# Refining a minibinder against thioredoxin

The target was thioredoxin from Planomicrobium sp. YIM 101495.

Target sequence: MAIVHGTDQNFKQEIAEGLVLVDFWATWCGPCKMIAPVLEELDAEMSDKVKIVKVDVDENQGTASDYGIMSIPTLLLMKDGETVDKVVGFRPKEALAELVNQHA

Starting binder: GEEEVIIFRKKDEESRRRFFDFLERYYPDMFDYEKMLNFFFSRKKFIVDSGDDLKFEKKDNVLTVTFTTEDGKKYRLIIIDN

Here is the predicted structure of the unmutated complex.
């Protein structure tokens, strides 16, 4: 499954069902972009358990505001449309995998 | 180590350029500073925390950047939109 780019127009649809890991980032944010290869690895290993959605906060200020995103990088873990966990800052793949498994 | 505080003015082109140049000296290619500054000053509050003792914190019309260099010197850069 390919990583999905969430927008103000599609976000609620993309997070409506199942376990979804949402990455809030911006193109100008170097530290945020360091998470991208981690998410590619996680997707390759765990796409049967979690869907990954990336939201550019510059392009999608409505979504960032709706979920109270006041810092980046921030990751939200959502289950059936509800936030069940939140991670601020960089995390290695193993930590994100453990988080996913805790809620799968 | 004492913290050195340097103040910049967002609306002064030369001052703004010096702010970018100062950060680029220590964090080359880490950020698109023009886009970052535009993002921060389009809102009242926001934080970017890189995890390497580099933190950007926007409150009202002031963006504060704090970091510690490899030799242990601490900086607080303040860029103000007034």
């Amino acid at each position: 499954m390919a990583i999905v780019h969430g927008t103000d127009q599609n976000f609620k649809q993309e997070i409506a069902e199942g376990l979804v890991l949402v990455d809030f980032w911006a193109t100008w944010c170097g530290p945020c972009k360091m998470i991208a290869p981690v998410l590619e690895e996680l997707d390759a290993e765990m796409s049967d358990k979690v869907k990954i959605v990336k939201v550019d906060v510059d392009e999608n200020q409505g979504t960032a505001s709706d979920y109270g995103i006041m810092s980046i990088p921030t990751l939200l873990l959502m289950k059936d449309g509800e936030t069940v966990d939140k991670v601020v800052g960089f995390r290695p793949k193993e930590a994100l995998a453990e988080l996913v498994n805790q809620h799968a | 180590g004492e913290e050195e505080v340097i103040i910049f003015r967002k609306k002064d082109e030369e001052s703004r350029r010096r702010f970018f140049d100062f950060l680029e000296r220590y964090y080359p290619d880490m950020f698109d500073y023009e886009k970052m500054l535009n993002f921060f000053f389009s809102r009242k509050k926001f934080i970017v925390d890189s995890g390497d003792d580099l933190k950007f914190e926007k409150k009202d019309n002031v963006l504060t950047v704090t970091f510690t260099t490899e030799d242990g010197k601490k900086y607080r850069l303040i860029i103000i939109d007034n």

All structures and effects described here were computed, with each outcome drawn from a comparison of predicted interfaces rather than from measurement.

## Trial 1: F39M/F46D

Binder F39, in helix 2, rested against target W28, V57 and D58, while binder F46, in strand 2, lay against target M70, S71 and I72. F39M/F46D rendered the binder far less potent in the prediction, and the starting design remained the current lead. No reliable pose emerged. Losing both rings, and placing a charge by a largely nonpolar patch, may have undermined the fit.

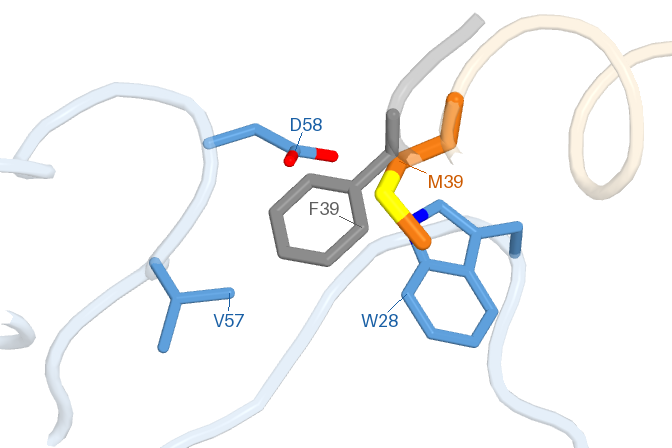
F39M near target W28, V57 and D58, with the old side chain in gray, the new one in orange and target residues in blue. Throughout, dashed lines are the polar contacts of just the one model drawn; the text goes by what most predictions agree on, which may be fewer bonds.

## Trial 2: K44E

Binder K44 sat in a loop without lasting target contact. The K44E variant was predicted to bind better and became the current lead. The glutamate made no lasting contact either, so the contacts did not explain the gain.

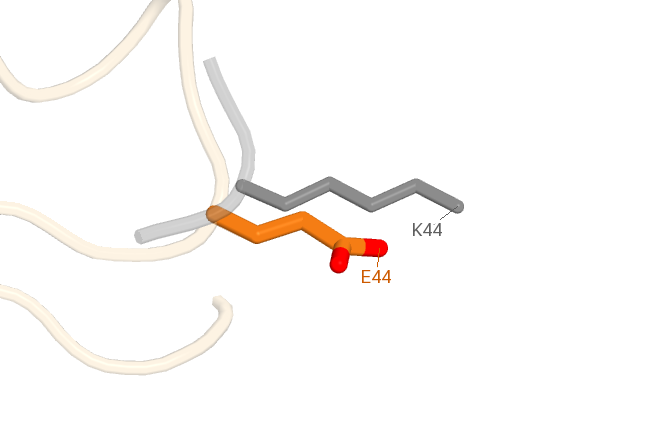
K44E, with no target residue near enough to draw.

## Trial 3: M30R/F46Y

Binder M30, in a loop, touched target G30 and P31 and shared a backbone hydrogen bond with that glycine; binder F46 covered target M70, S71 and I72. With M30R/F46Y, the binder ranked far below the current lead in predicted binding. The model could not place it confidently. Either the added charge or the added hydroxyl might have been hard to bury.

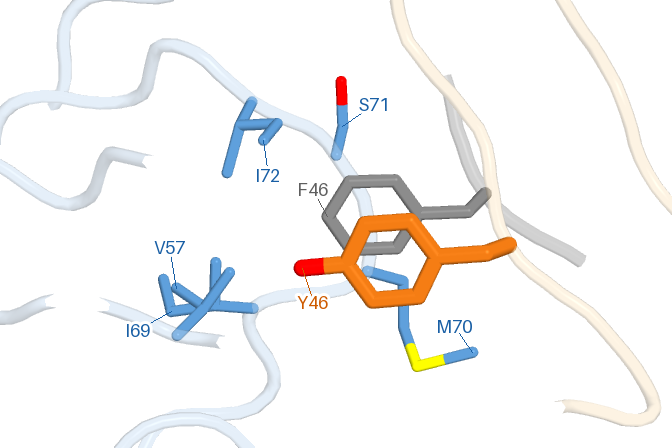
F46Y near target V57, I69, M70, S71 and I72.

## Trial 4: M30R/F40Y

Binder M30 lay against target G30 and P31, and binder F40, in helix 2, only grazed target W28. According to the model, M30R/F40Y likely diminished binding greatly, leaving no dependable pose. This repeat cast suspicion on arginine beside the nonpolar proline, although M30R was never tried alone.

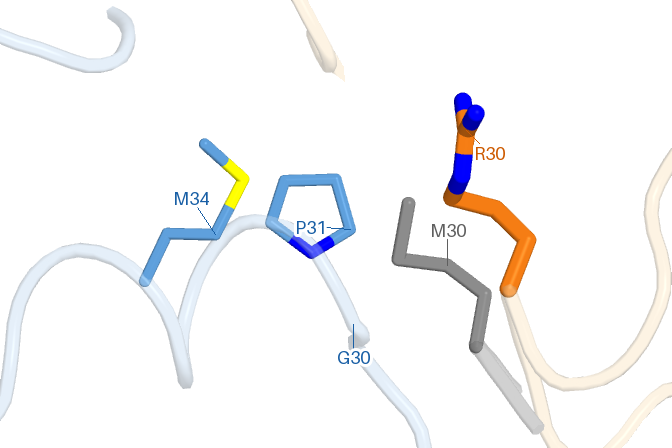
M30R near target G30, P31 and M34.

## Trial 5: M36F

Binder M36, in helix 2, leaned on target W28. M36F severely impaired predicted binding, and the pose became uncertain. Since it stood alone, the substitution was informative: hydrophobicity was apparently not enough, and a rigid ring may not have fitted where flexible methionine did.

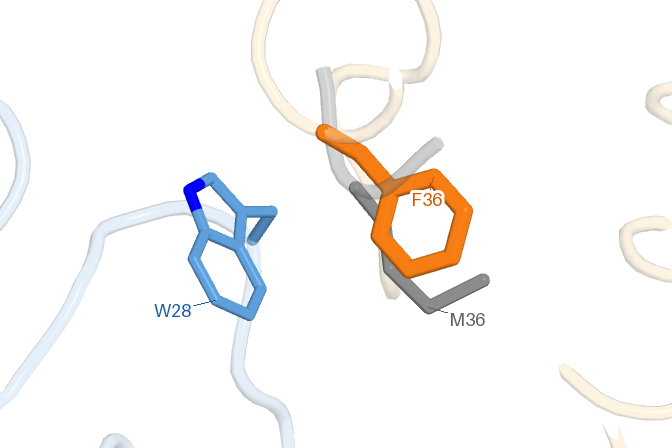
M36F beside target W28.

## Trial 6: D32S/K35G

Binder D32, in a loop, and K35, in helix 2, both touched target W28, with D32 also bonding to it backbone to backbone. Relative to the current lead, D32S/K35G sharply lowered predicted affinity. No trustworthy pose remained. The smaller residues probably covered less of the tryptophan, and glycine may also have loosened the helix.

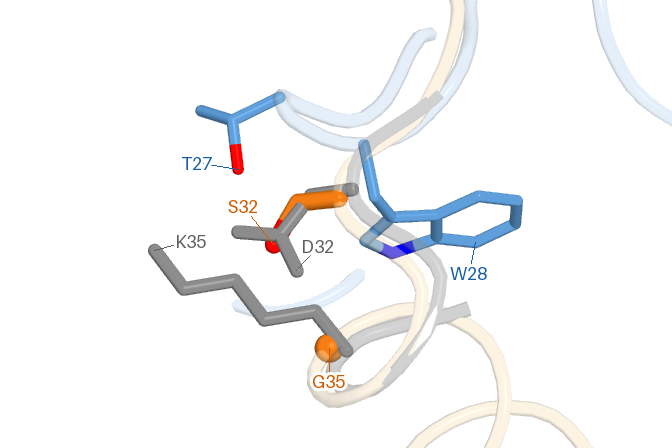
D32S/K35G near target T27 and W28.

## Trial 7: M30A/K45R

Binder M30 contacted target G30 and P31, while binder K45, in strand 2, brushed target M70. M30A/K45R made the binder less potent in the model. Binder A30 kept the backbone hydrogen bond to target G30 but lost the packing, and R45 still only brushed the target. The missing methionine bulk was the likelier cause, though it was not isolated.

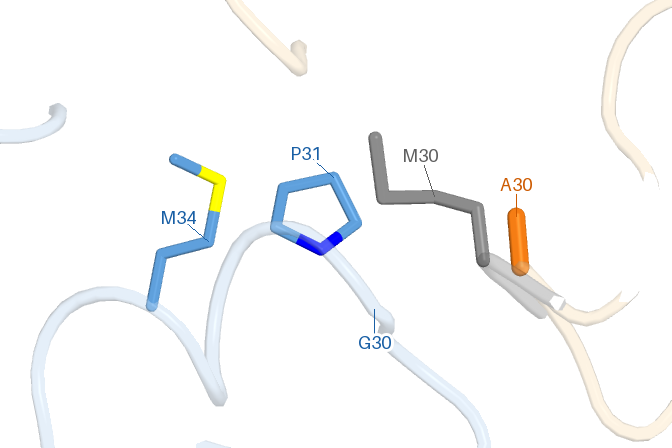
M30A near target G30, P31 and M34.

## Trial 8: E14K/I47T

Binder E14, in helix 1, had no persistent target contact. Binder I47, in strand 2, formed backbone hydrogen bonds with target M70 and I72 and touched target S71. In predicted binding, the E14K/I47T variant was improved, and it became the current lead. Binder T47 kept those contacts and added a hydrogen bond to target S71 involving the backbone, while K14 stayed clear. Threonine, branched like isoleucine but polar, may have suited this strand edge.

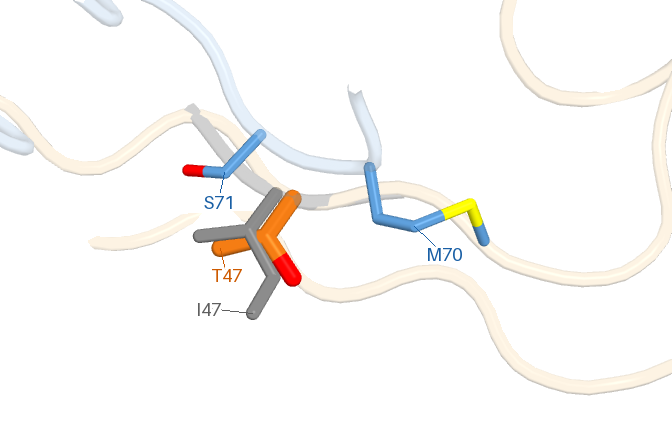
I47T beside target M70 and S71.

## Trial 9: N38D/T47I

Binder N38, in helix 2, made no regular target contact, whereas T47 bonded to target M70, S71 and I72. With N38D/T47I, the binder fell below the current lead in predicted binding. The bond to target S71 disappeared, and binder D38 gained no contact. This supported threonine at 47, although the new charge could also have mattered.

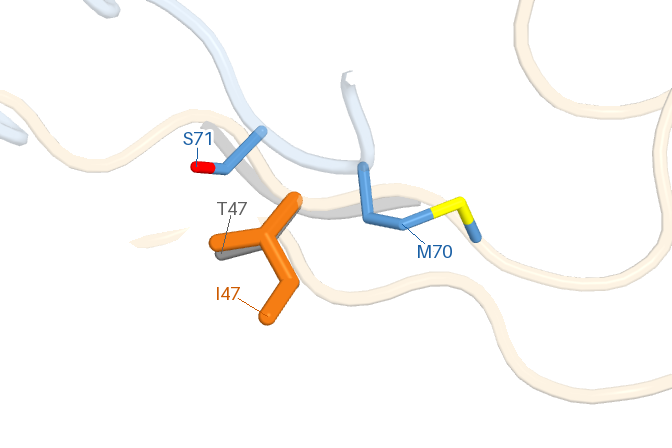
T47I beside target M70 and S71.

## Trial 10: F39W/V48S

Binder F39 touched target W28, V57 and D58, and binder V48, in strand 2, touched target W28 and I72. The model indicated that F39W/V48S likely weakened binding drastically, and it found no convincing pose. Tryptophan may have crowded the site, or serine may have left nonpolar surface uncovered.

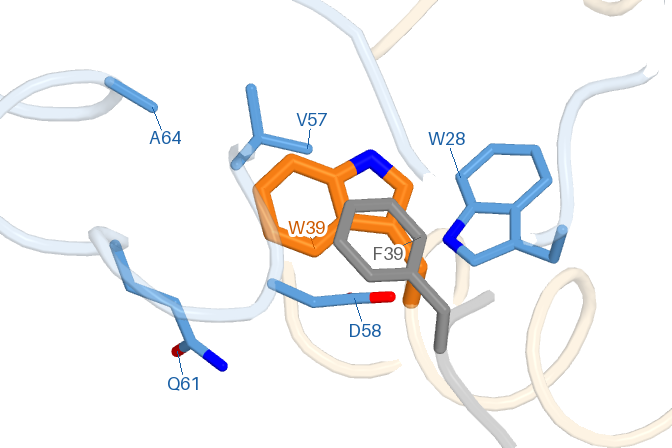
F39W near target W28, V57, D58, Q61 and A64.

## Trial 11: F40V/S50G

Binder F40 by now rested on target W28, and binder S50, in strand 2, on target P31. F40V/S50G improved predicted binding and gave a new current lead. Binder V40 lost contact and G50 scarcely reached the proline, but binder F31, F39 and K45 gained packing on target W28, Q61 and M70, respectively. Binder M30 stopped packing on target G30, and T47 lost its bond to target S71. The smaller side chains perhaps let the interface resettle.

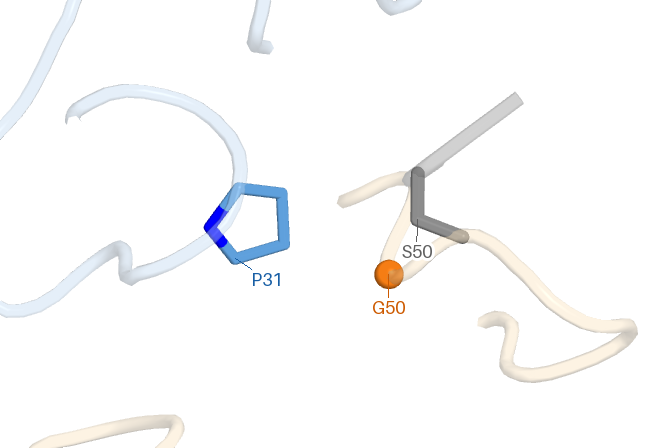
S50G beside target P31.

## Trial 12: F31L/F46I

Binder F31, in a loop, nestled against target W28, C29 and P31, while F46 covered target M70, S71 and I72. Against the current lead, F31L/F46I greatly reduced predicted affinity. No pose could be assigned with confidence. Both replacements were hydrophobic, suggesting that ring size or shape mattered in at least one position.

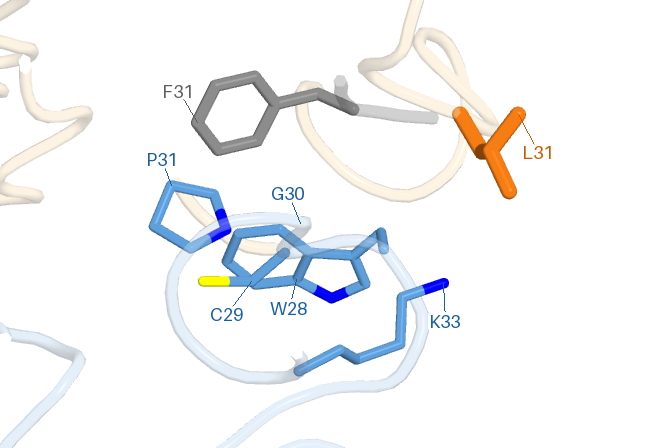
F31L, laid onto the earlier design's pose, near target W28, C29, G30, P31 and K33.

## Trial 13: E3P

Binder E3, in a loop near the N-terminus, had no stable target contact. E3P left the binder about as potent in the prediction and was not kept. The proline also stayed off the target, which probably explained the tolerance.

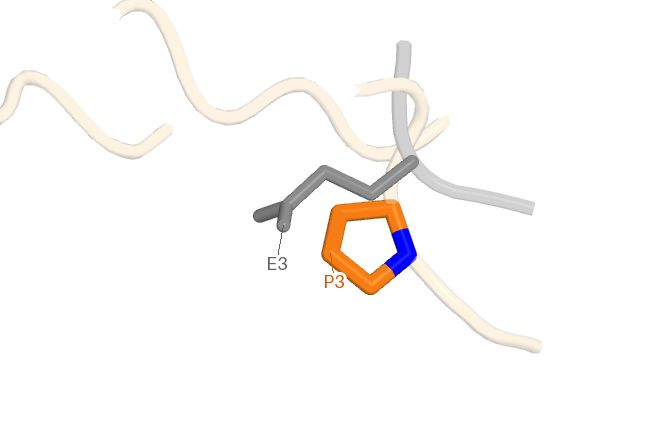
E3P, with no target residue in drawing range.

## Trial 14: F31I/F39Y

Binder F31 lay against target W28, C29 and P31, and F39 against target W28, V57, D58 and Q61. The F31I/F39Y variant was impaired in predicted binding. Binder Y39 kept the same partners, but I31 merely skimmed target T27, W28 and K33. Binder M30 and D32 lost their backbone bonds, and M30 left target P31.

Binder D29 gained a hydrogen bond to target K33, and binder K35 gained packing on target D58 and a salt bridge with target E59, evidently without compensating. The F31 ring may have been holding the loop in place.

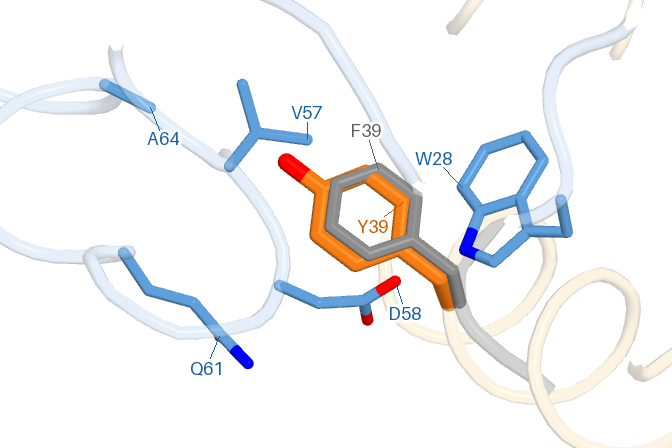
F39Y near target W28, V57, D58, Q61 and A64.

## Trial 15: D71E

Binder D71 lay in a loop with no consistent target contact. With D71E, the binder ranked alongside the current lead in predicted binding, and the lead stayed. The glutamate kept the charge and likewise made no contact. Binder F31 and F39 lost packing on target W28 and Q61, respectively, at little apparent cost.

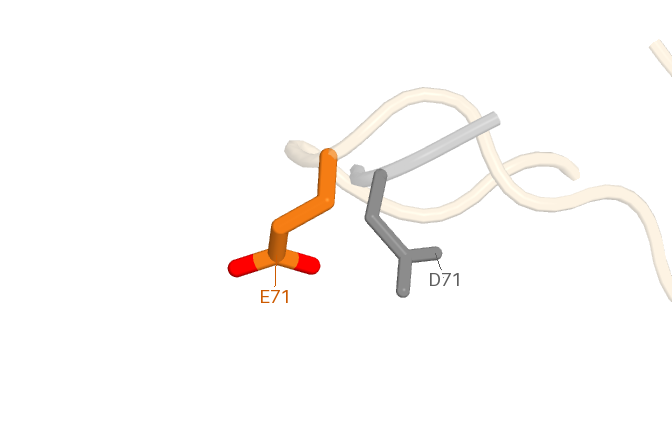
D71E, with no target residue close enough to show.

## Trial 16: F20I/K45M

Binder F20, in helix 1, did not steadily engage the target, while K45 pressed on target M70. By the model's account, F20I/K45M likely enhanced binding, and it became the current lead. Binder I20 remained uninvolved, M45 only grazed target M70, and binder F39 lost target Q61. These contacts did not account for the gain.

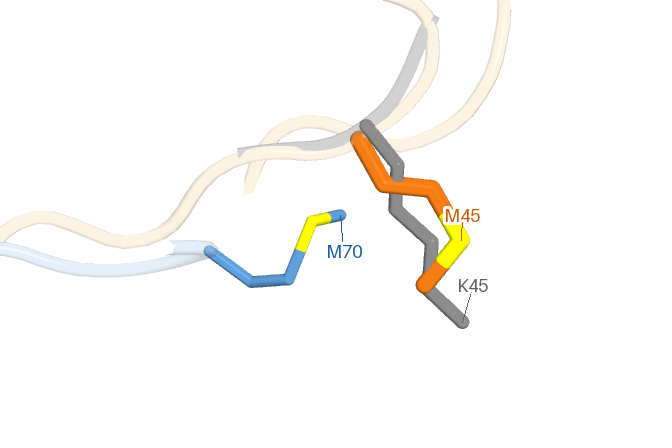
K45M beside target M70.

## What the predictions favored

The best design carried E14K/F20I/F40V/K44E/K45M/I47T/S50G. It had a confidently modelled interface and far better predicted binding than the start.

Final binder: GEEEVIIFRKKDEKSRRRFIDFLERYYPDMFDYEKMLNFVFSREMFTVDGGDDLKFEKKDNVLTVTFTTEDGKKYRLIIIDN

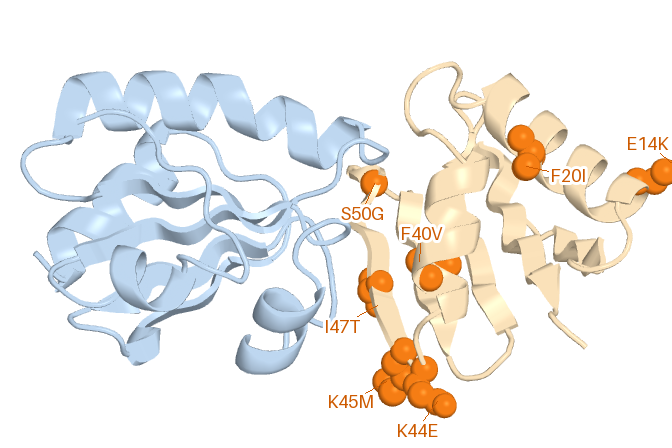
The final complex, with the target in pale blue, the binder in pale orange and the substituted side chains as orange spheres.

The predictions favored enclosing target W28 with binder F31, D32, K35, M36, F39 and V48. Binder M30 and F31 covered target P31, while the backbones of M30 and D32 bonded to target G30 and W28. Along target M70 to I72, binder F46 supplied packing and T47 and D49 supplied backbone hydrogen bonds.

The preferred binder side chains were phenylalanine at 31, 39 and 46, flexible methionine at 30 and 36, nonpolar valine at 48 and probably threonine at 47, with smaller residues at 40 and 50 favored as a pair. The clearest thing to avoid was phenylalanine at 36. Arginine or alanine at 30, shrinking 32 and 35, serine at 48 and replacing any of the three interface phenylalanines also accompanied predicted losses, though always in paired substitutions that left the individual causes uncertain.